The site on this target, a conserved domain protein from Cyanophyceae, posed a problem of mixed chemistry. Its helices presented aliphatic and aromatic side chains interspersed with acids, bases and amides, so a binder had to cover nonpolar surface without leaving the neighboring polar groups short of partners. All structures and binding outcomes described here came from computational prediction, and none was measured experimentally.

Target sequence: MQYPVQFQQGIDEFNSGQFYACHDTLEAIWMEAETIEKPFYQGILQIAVAFYHLGNLNWRGGAILLGEGINRLRKFEPEHESVDVETLVDQAVEWLSLVQTTGETGLAQLMEDPPFPLPQVRQTLGESNKSEFK

Starting binder sequence: MSELTKEQIKIAEELVKAVRESFKDKPEESKESLRKLEKDFEEFKKNPTKRNRDKLMGSIMPIHFHNINDLTDEAYNLIKKAEDILAQD

This is the structural model for those sequences.
């Protein structure tokens, strides 16, 4: 598939921290996706929802959904639909470890002043699919 | 009816019962997602097409992601099982 305009919107929303909007955008794509592709979209949107919950200081719900998103995306490593899945999973795993070791009482401080950036969805599509596409 | 479809209906029925129990003490106005889940399950049970299966999965997702703190352990585990089984063709 060439990625639809909607998928790029979802990625942009994810990368700008608009996690609930990203969830809505990717859920709409998920609804229309072929069955074999649904776990890919669900994995990304679960990470987005996880960070939505962590930002609202819902430690348990955030940690659970983050772990679920990681598990769904591992099946699509290292790359799928021009997304660098391996990097996204590595970032998400690092965040999950941090969230778990920080614990619920430390979550507010963690999210206010994180020691490293929130996960970013990297794409190879811009390099292969822009004006260079043959 | 295929064995996969029978399994999908069975797990969805168990899921609906568990979510209903998880929501039993919530105010009626907060139960819109449960009512949609019940409606989509009944449609899928009556006519188990891929379209109705996908609608049912679409009504499970908001409960999973936005009501995660309201779910009993049983309802949560059934949601995970149901998502896996319903995602099969």
């Amino acid at each position: 598939m060439q990625y639809p305009v909607q998928f790029q919107q979802g990625i942009d929303e994810f990368n700008s921290g608009q996690f609930y909007a990203c969830h809505d955008t990717l859920e709409a794509i998920w609804m229309e996706a072929e069955t074999i592709e649904k776990p890919f979209y669900q994995g990304i949107l679960q990470i987005a929802v996880a960070f939505y919950h962590l930002g609202n200081l819902n430690w348990r719900g955030g940690a659970i959904l983050l772990g679920e998103g990681i598990n769904r995306l591992r099946k699509f490593e290292p790359e799928h639909e021009s997304v660098d899945v391996e990097t996204l999973v590595d970032q998400a795993v690092e965040w999950l470890s941090l969230v778990q070791t920080t614990g619920e009482t430390g979550l507010a401080q963690l999210m206010e002043d994180p020691p490293f950036p929130l996960p970013q969805v990297r794409q190879t599509l811009g390099e292969s699919n822009k004006s260079e596409f043959k | 009816m295929s064995e996969l479809t029978k399994e999908q209906i069975k797990i969805a029925e168990e899921l609906v019962k568990a979510v209903r129990e998880s929501f039993k003490d919530k105010p009626e106005e907060s139960k819109e997602s449960l009512r949609k889940l019940e409606k989509d399950f009944e449609e899928f049970k009556k006519n188990p097409t891929k379209r109705n299966r996908d609608k049912l999965m679409g009504s499970i997702m908001p409960i999973h992601f936005h009501n995660i703190n309201d779910l009993t352990d049983e309802a949560y585990n059934l949601i995970k099982k149901a998502e896996d089984i319903l995602a099969q063709d």

The starting design, an 89-residue minibinder, met the target mainly through its third and fourth helices. Each mutant was made from the best design up to that point, called the template, and compared with it. Mutations always refer to the binder.

The first mutant was His64Leu/Asp84Glu. His64, on helix 3, had hydrogen-bonded to the target's Glu68, while Asp84, on helix 4, had only grazed target Arg72. Predicted binding was greatly reduced, and the starting design remained the template. Leu64 merely brushed target His53 and Leu65, and Glu84 found no lasting partner. Leucine cannot donate a side-chain hydrogen bond to a carboxylate, which may explain the loss, although the two mutations were not separated.

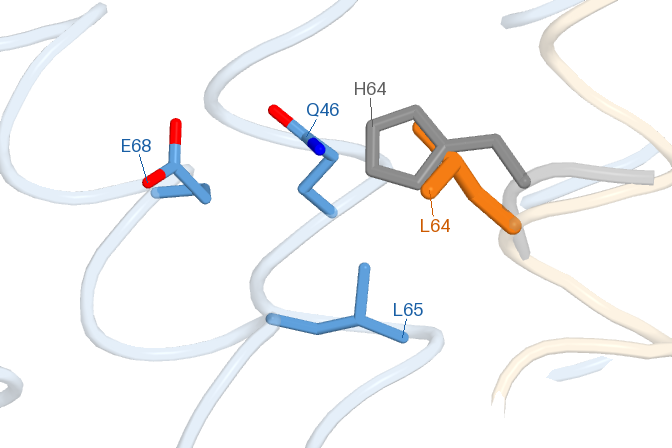
His64Leu beside target Gln46, Leu65 and Glu68, with the old side chain in gray, the new one in orange and target residues in blue. Dashes in these pictures mark polar contacts in a single prediction; the text goes by what most predictions agree on, which may be fewer bonds.

Lys55Ile/His66Ile changed two positions on helix 3, where Lys55 had made no persistent contact and His66 had rested against target Tyr20. The pair was predicted to be beneficial and became the template. Ile66 kept Tyr20 and also reached target His23 and Val49, while Ile55 lightly touched target Met31. Nearby, the binder's Met61, Ile68 and Asn69 gained packing against target Gln42, His53 and Asn58, respectively. Fuller nonpolar coverage around position 66 was a plausible cause, but the credit belonged to the pair.

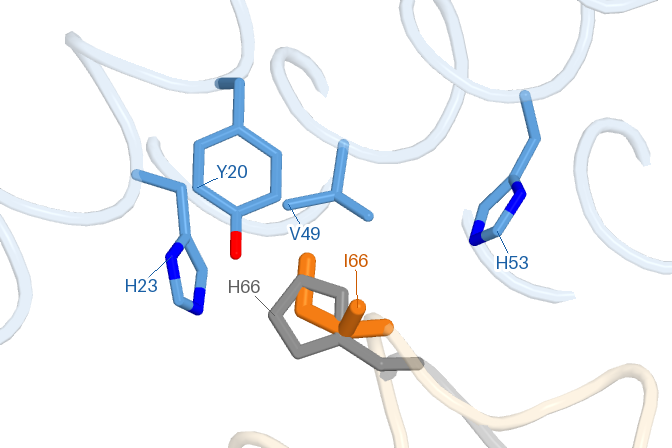
His66Ile with target Tyr20, His23, Val49 and His53.

Tyr76His altered a helix 4 residue that had lain against target Ile64 and Glu68 and hydrogen-bonded to the latter. This mutant was predicted to bind more weakly and was set aside. His76 preserved the hydrogen bond but lost the packing, and a new hydrogen bond from binder Asp89 to target Thr35 did not compensate. The larger ring therefore seemed to matter for the surface it covered.

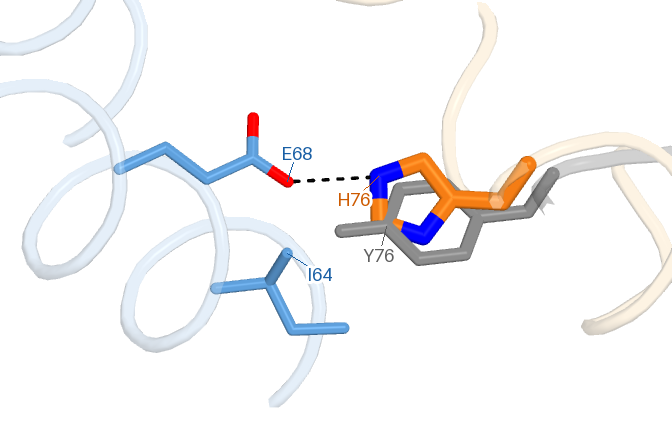
Tyr76His with target Ile64 and Glu68.

Phe65Glu replaced a helix 3 ring that had nestled among target Gln42, Leu45, Gln46, Val49 and Leu65, with a backbone hydrogen bond to target His53. The mutation was predicted to be deleterious. Glu65 hydrogen-bonded to both glutamines, but it lost Leu65 and brought its charge close to target Glu68. Repulsion and the cost of burying a carboxylate in a partly nonpolar pocket probably outweighed the new bonds.

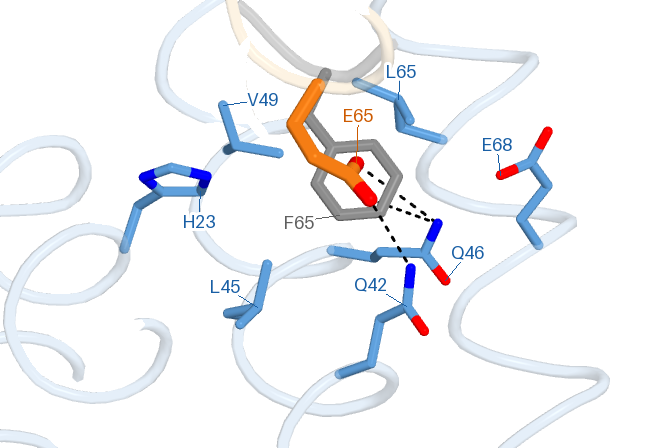
Phe65Glu amid target His23, Gln42, Leu45, Gln46, Val49, Leu65 and Glu68.

In Asp40Ser/Ile60Met, neither original residue, on helices 2 and 3 respectively, had been in regular contact with the target. The mutant ranked higher, and both mutations were carried forward. The new side chains did not engage the target either. Elsewhere, binder Asp54 gained a salt bridge to target Lys38, and binder Asn69 stopped packing against target Asn58. An indirect effect on the binder's helices was possible, but the contacts offered no clear explanation.

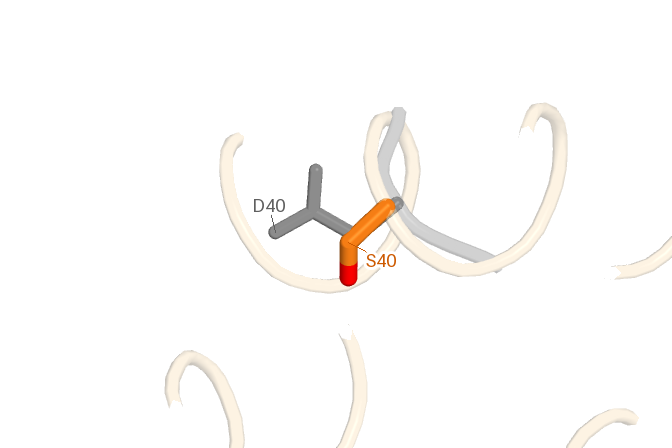
Asp40Ser, with no target residue near enough to be drawn.

Phe65Tyr added a hydroxyl to the ring in the pocket around target Leu45, Val49 and Leu65. Predicted binding was essentially unchanged, so the template kept phenylalanine. Tyr65 retained the packing and added hydrogen bonds to target Gln42 and Arg72. These may only have repaid the cost of taking the polar groups out of water.

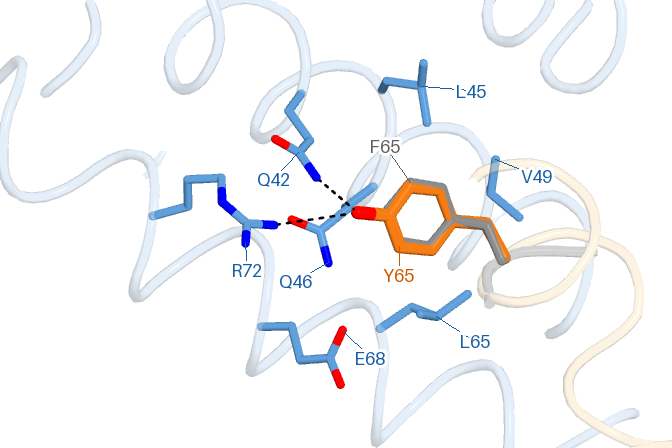
Phe65Tyr with target Gln42, Leu45, Gln46, Val49, Leu65, Glu68 and Arg72.

Met61Glu/Phe65Leu changed the same pocket residue together with Met61, which had stretched across target Glu27, Trp30, Gln42 and Leu45. The combination was predicted to be neutral and was not adopted. Leu65 of the binder still contacted target Gln46, Val49 and Leu65. Glu61 lay against Trp30 and hydrogen-bonded to target His23, though close to the like charge of Glu27. Binder Arg51 and Asp54 lost their salt bridges, and binder Met57 left Trp30. The new hydrogen bond may have offset some losses, but the contacts did not fully account for such tolerance.

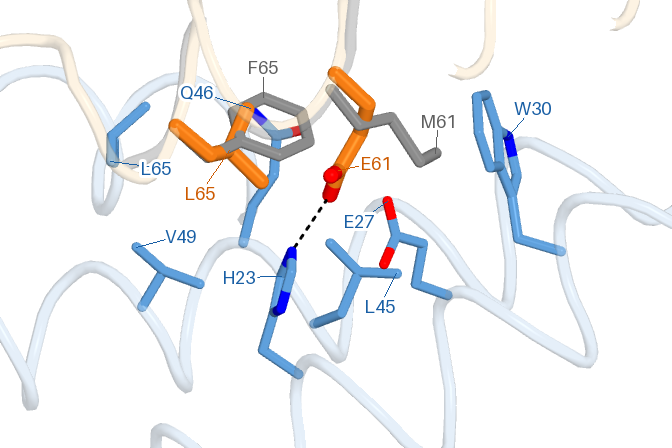
Met61Glu/Phe65Leu with target His23, Glu27, Trp30, Leu45, Gln46, Val49 and Leu65.

His64Gln/Glu83Asp exchanged the histidine bonded to target Glu68 and shortened a helix 4 acid that had skimmed target Gln42 and Arg72. The mutant ranked lower than the template. Gln64 only brushed target Leu65, and Asp83 fell out of contact. Glutamine can donate hydrogen bonds, yet it did not take over the one to Glu68, suggesting that histidine's geometry suited the position. As with His64Leu, a second mutation left the attribution uncertain.

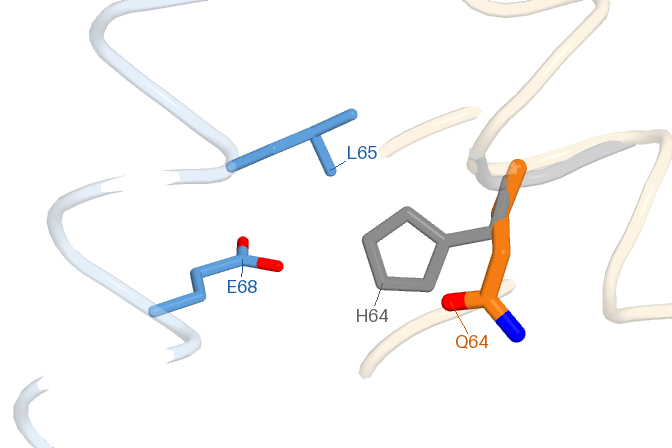
His64Gln with target Leu65 and Glu68.

Arg51Lys kept the positive charge of a helix 3 residue that had formed a salt bridge with target Glu32. It made no appreciable difference to predicted binding, and arginine stayed. Lys51 had no consistent partner, and the bridge from binder Asp54 to target Lys38 also disappeared. These ion pairs at the edge of the interface apparently contributed little, perhaps because water competed for them.

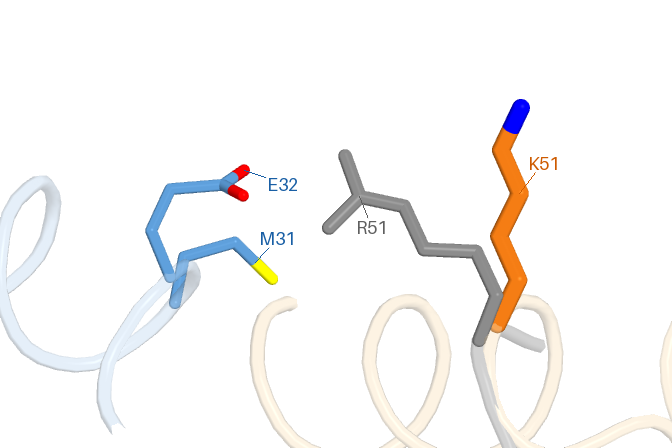
Arg51Lys near target Met31 and Glu32.

Glu13Asp/Ser33Ala involved residues on helices 1 and 2 that had not engaged the target. The pair was predicted to be neutral and was left behind. Neither replacement made a lasting contact, consistent with mild substitutions away from the interface.

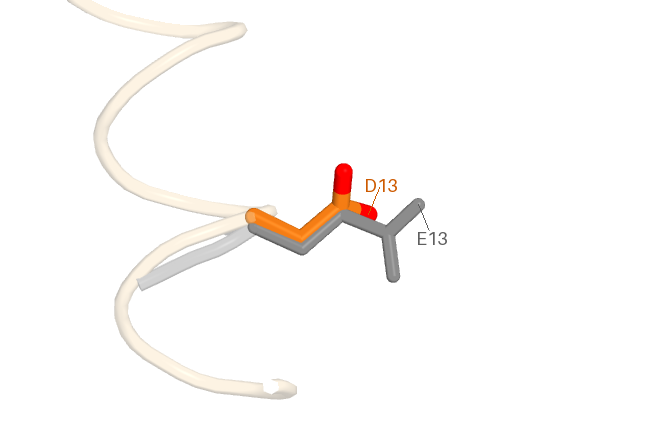
Glu13Asp, with no target residue within drawing range.

Gly58Ile/Phe65Tyr combined the tyrosine in the Phe65 pocket with a change at a helix 3 glycine that had lain just within reach of target Glu27, Trp30 and Met31. This mutant was predicted to bind far more weakly. Ile58 pressed against those same residues, while Tyr65 kept the pocket contacts and hydrogen-bonded to target Gln42. Because Phe65Tyr alone had been neutral on this template, Gly58Ile was the likely cause. Its branched side chain probably crowded a place where the helices needed to approach closely.

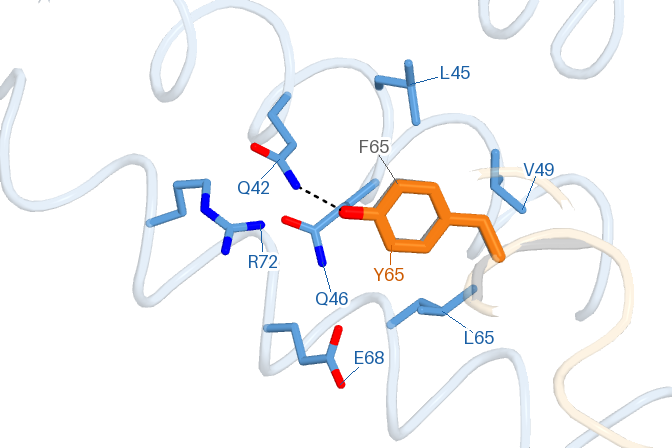
Phe65Tyr in the double mutant, with target Gln42, Leu45, Gln46, Val49, Leu65, Glu68 and Arg72.

Ile66Leu swapped one isomer for another at the position facing target Tyr20, His23 and Val49. The mutant ranked about level with the template, which kept isoleucine. Leu66 had the same partners, so this patch appeared to accept an aliphatic side chain of that size with either branching pattern.

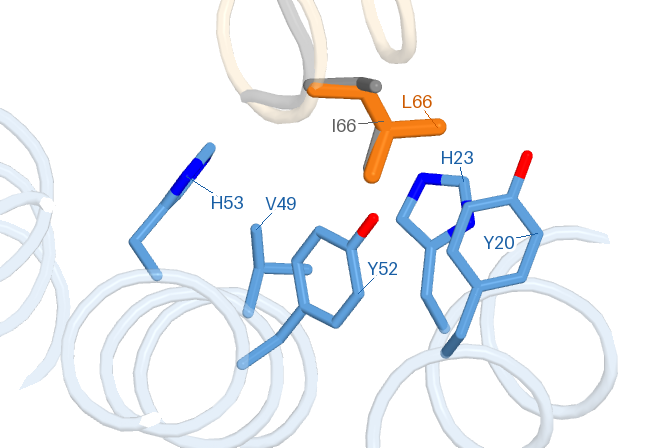
Ile66Leu with target Tyr20, His23, Val49, Tyr52 and His53.

Phe65Leu/Tyr76Gln removed both the pocket phenylalanine and the tyrosine that had covered target Ile64 and bonded to target Glu68. The pair was predicted to be strongly deleterious. The new leucine missed target Gln42 and Leu45, and Gln76 made only glancing contact with target Arg60 and Ile64. A salt bridge from binder Glu83 to target Arg72 brought no rescue. Since Phe65Leu had been tolerated alongside Met61Glu, and Tyr76His had been unfavorable alone, suspicion fell mainly on Tyr76Gln, which lost both packing and hydrogen bond.

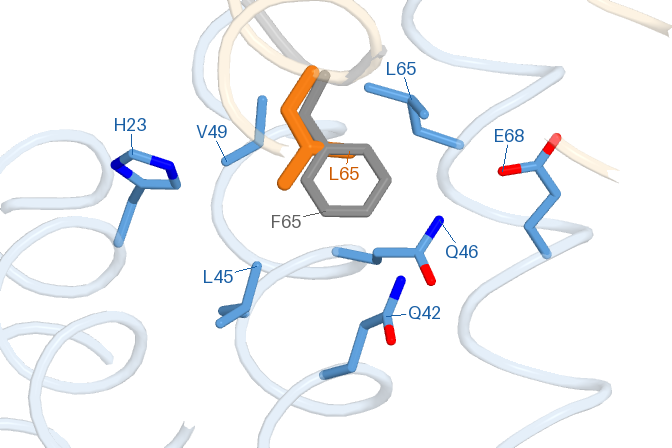
Phe65Leu with target His23, Gln42, Leu45, Gln46, Val49, Leu65 and Glu68.

Arg51Leu/Met61Ile replaced the arginine paired with target Glu32 and the methionine spanning target Glu27, Trp30, Gln42 and Leu45. Predicted binding was reduced. Leu51 made no regular contact, Ile61 reached only Glu27 and Trp30, and binder Asp54 lost its bridge to target Lys38. Similar losses had been tolerated in Met61Glu/Phe65Leu, so they were not a sufficient explanation. Isoleucine's branching close to the backbone may have fitted poorly, though an effect of Leu51 could not be excluded.

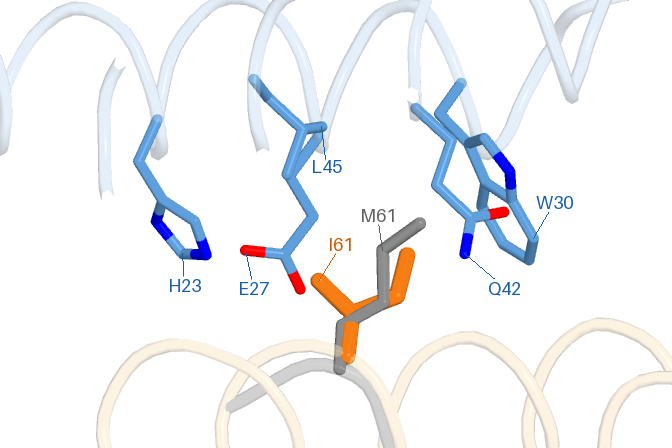
Met61Ile with target His23, Glu27, Trp30, Gln42 and Leu45.

Phe65Arg put a positive charge in place of the ring enclosed by target Gln42, Leu45, Gln46, Val49 and Leu65. It was predicted to weaken binding severely. Arg65 kept most of that packing but lost Val49 and came close to target Arg72. With glutamate also disfavored, the pocket seemed to resist either charge, plausibly because it was partly nonpolar and bordered by both Glu68 and Arg72.

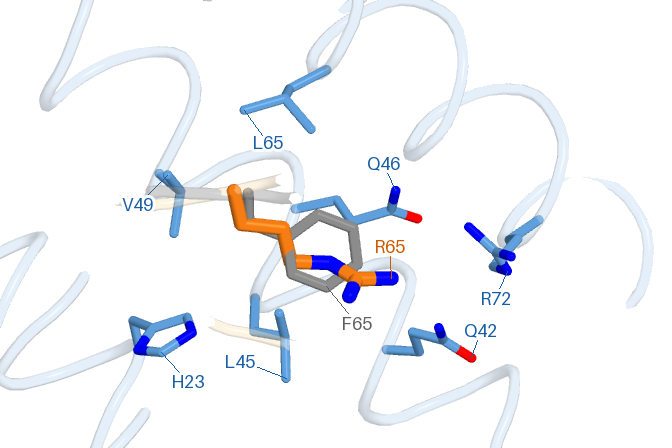
Phe65Arg amid target His23, Gln42, Leu45, Gln46, Val49, Leu65 and Arg72.

Pro62Phe changed a proline in helix 3 that had scarcely reached target Glu27. The mutation was predicted to strengthen binding and entered the template. Phe62 packed against target His23, and binder Asn69 regained its packing on target Asn58. The ring probably covered surface that proline had left open, and restoring a backbone amide hydrogen may also have helped the helix.

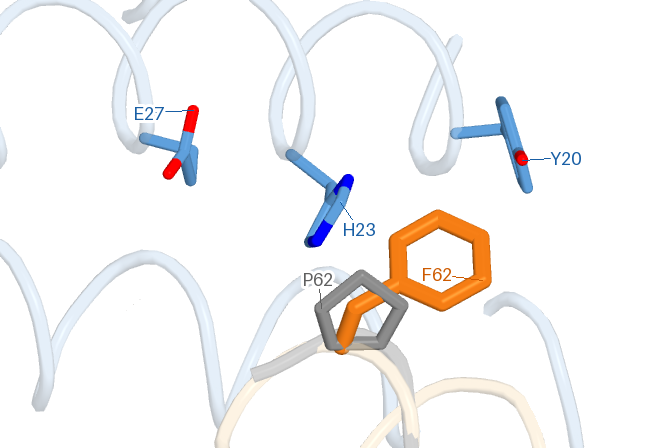
Pro62Phe with target Tyr20, His23 and Glu27.

Gly58Ser/Glu83Arg added a small side chain at the glycine facing target Glu27, Trp30 and Met31, and reversed the charge that had lain near target Gln42 and Arg72. The mutant ranked lower and was not kept. Ser58 hydrogen-bonded to Glu27, but Arg83 sat near the like charge of Arg72, and binder Lys80 lost its packing and salt bridge with target Glu68. Repulsion, crowding at position 58, or both could have been responsible.

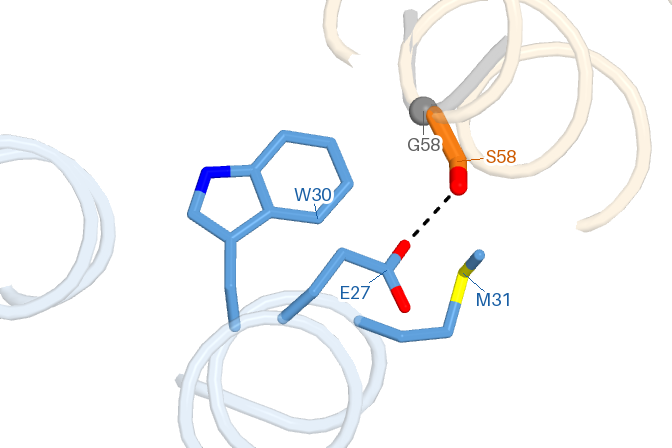
Gly58Ser with target Glu27, Trp30 and Met31.

The best design overall was thus the template carrying Asp40Ser/Lys55Ile/Ile60Met/Pro62Phe/His66Ile. It ranked far higher than the starting design, and its interface was predicted with confidence.

Final binder sequence: MSELTKEQIKIAEELVKAVRESFKDKPEESKESLRKLEKSFEEFKKNPTKRNRDILMGSMMFIHFININDLTDEAYNLIKKAEDILAQD

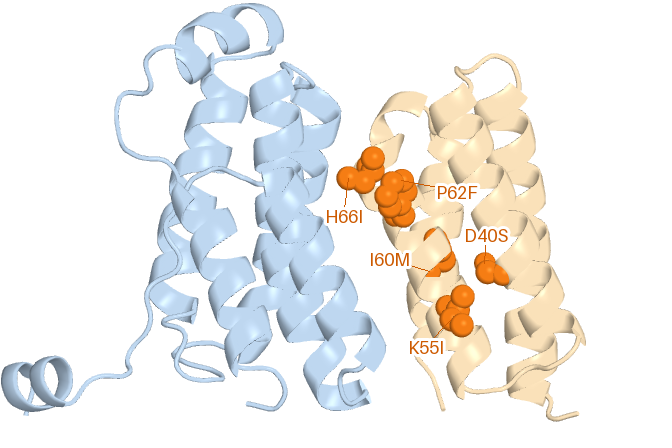
The whole final complex, with the target in pale blue, the binder in pale orange and side chains that differ from the start as orange spheres.

Taken together, the predictions favored a largely nonpolar face on helix 3. Binder position 65 suited an uncharged side chain, phenylalanine or tyrosine, in the pocket formed by target Gln42, Gln46, Val49 and Leu65, with leucine tolerated in one combination. Phenylalanine was preferred to proline at 62, against target His23, and isoleucine or leucine served at 66, against target Tyr20, His23 and Val49. Binder Met57 and Met61 covered target Trp30, and binder Ile68 lay against target His53, Gly61, Ile64 and Leu65, although positions 57 and 68 were never varied.

On the polar side, the predictions favored keeping the binder's His64, Tyr76 and Lys80 around target Glu68, with the tyrosine also covering target Ile64. The evidence was most direct for Tyr76. Binder Asn69 and Asp73 paired with target Asn58 and Arg60 but went untested, while the salt bridges to target Glu32 and Lys38 appeared dispensable. The predictions argued against either charge at binder position 65, a smaller polar residue at 76, bulk in place of Gly58 and, less certainly, isoleucine at 61 or a positive charge at 83. Extra hydrogen bonds did not by themselves improve predicted binding.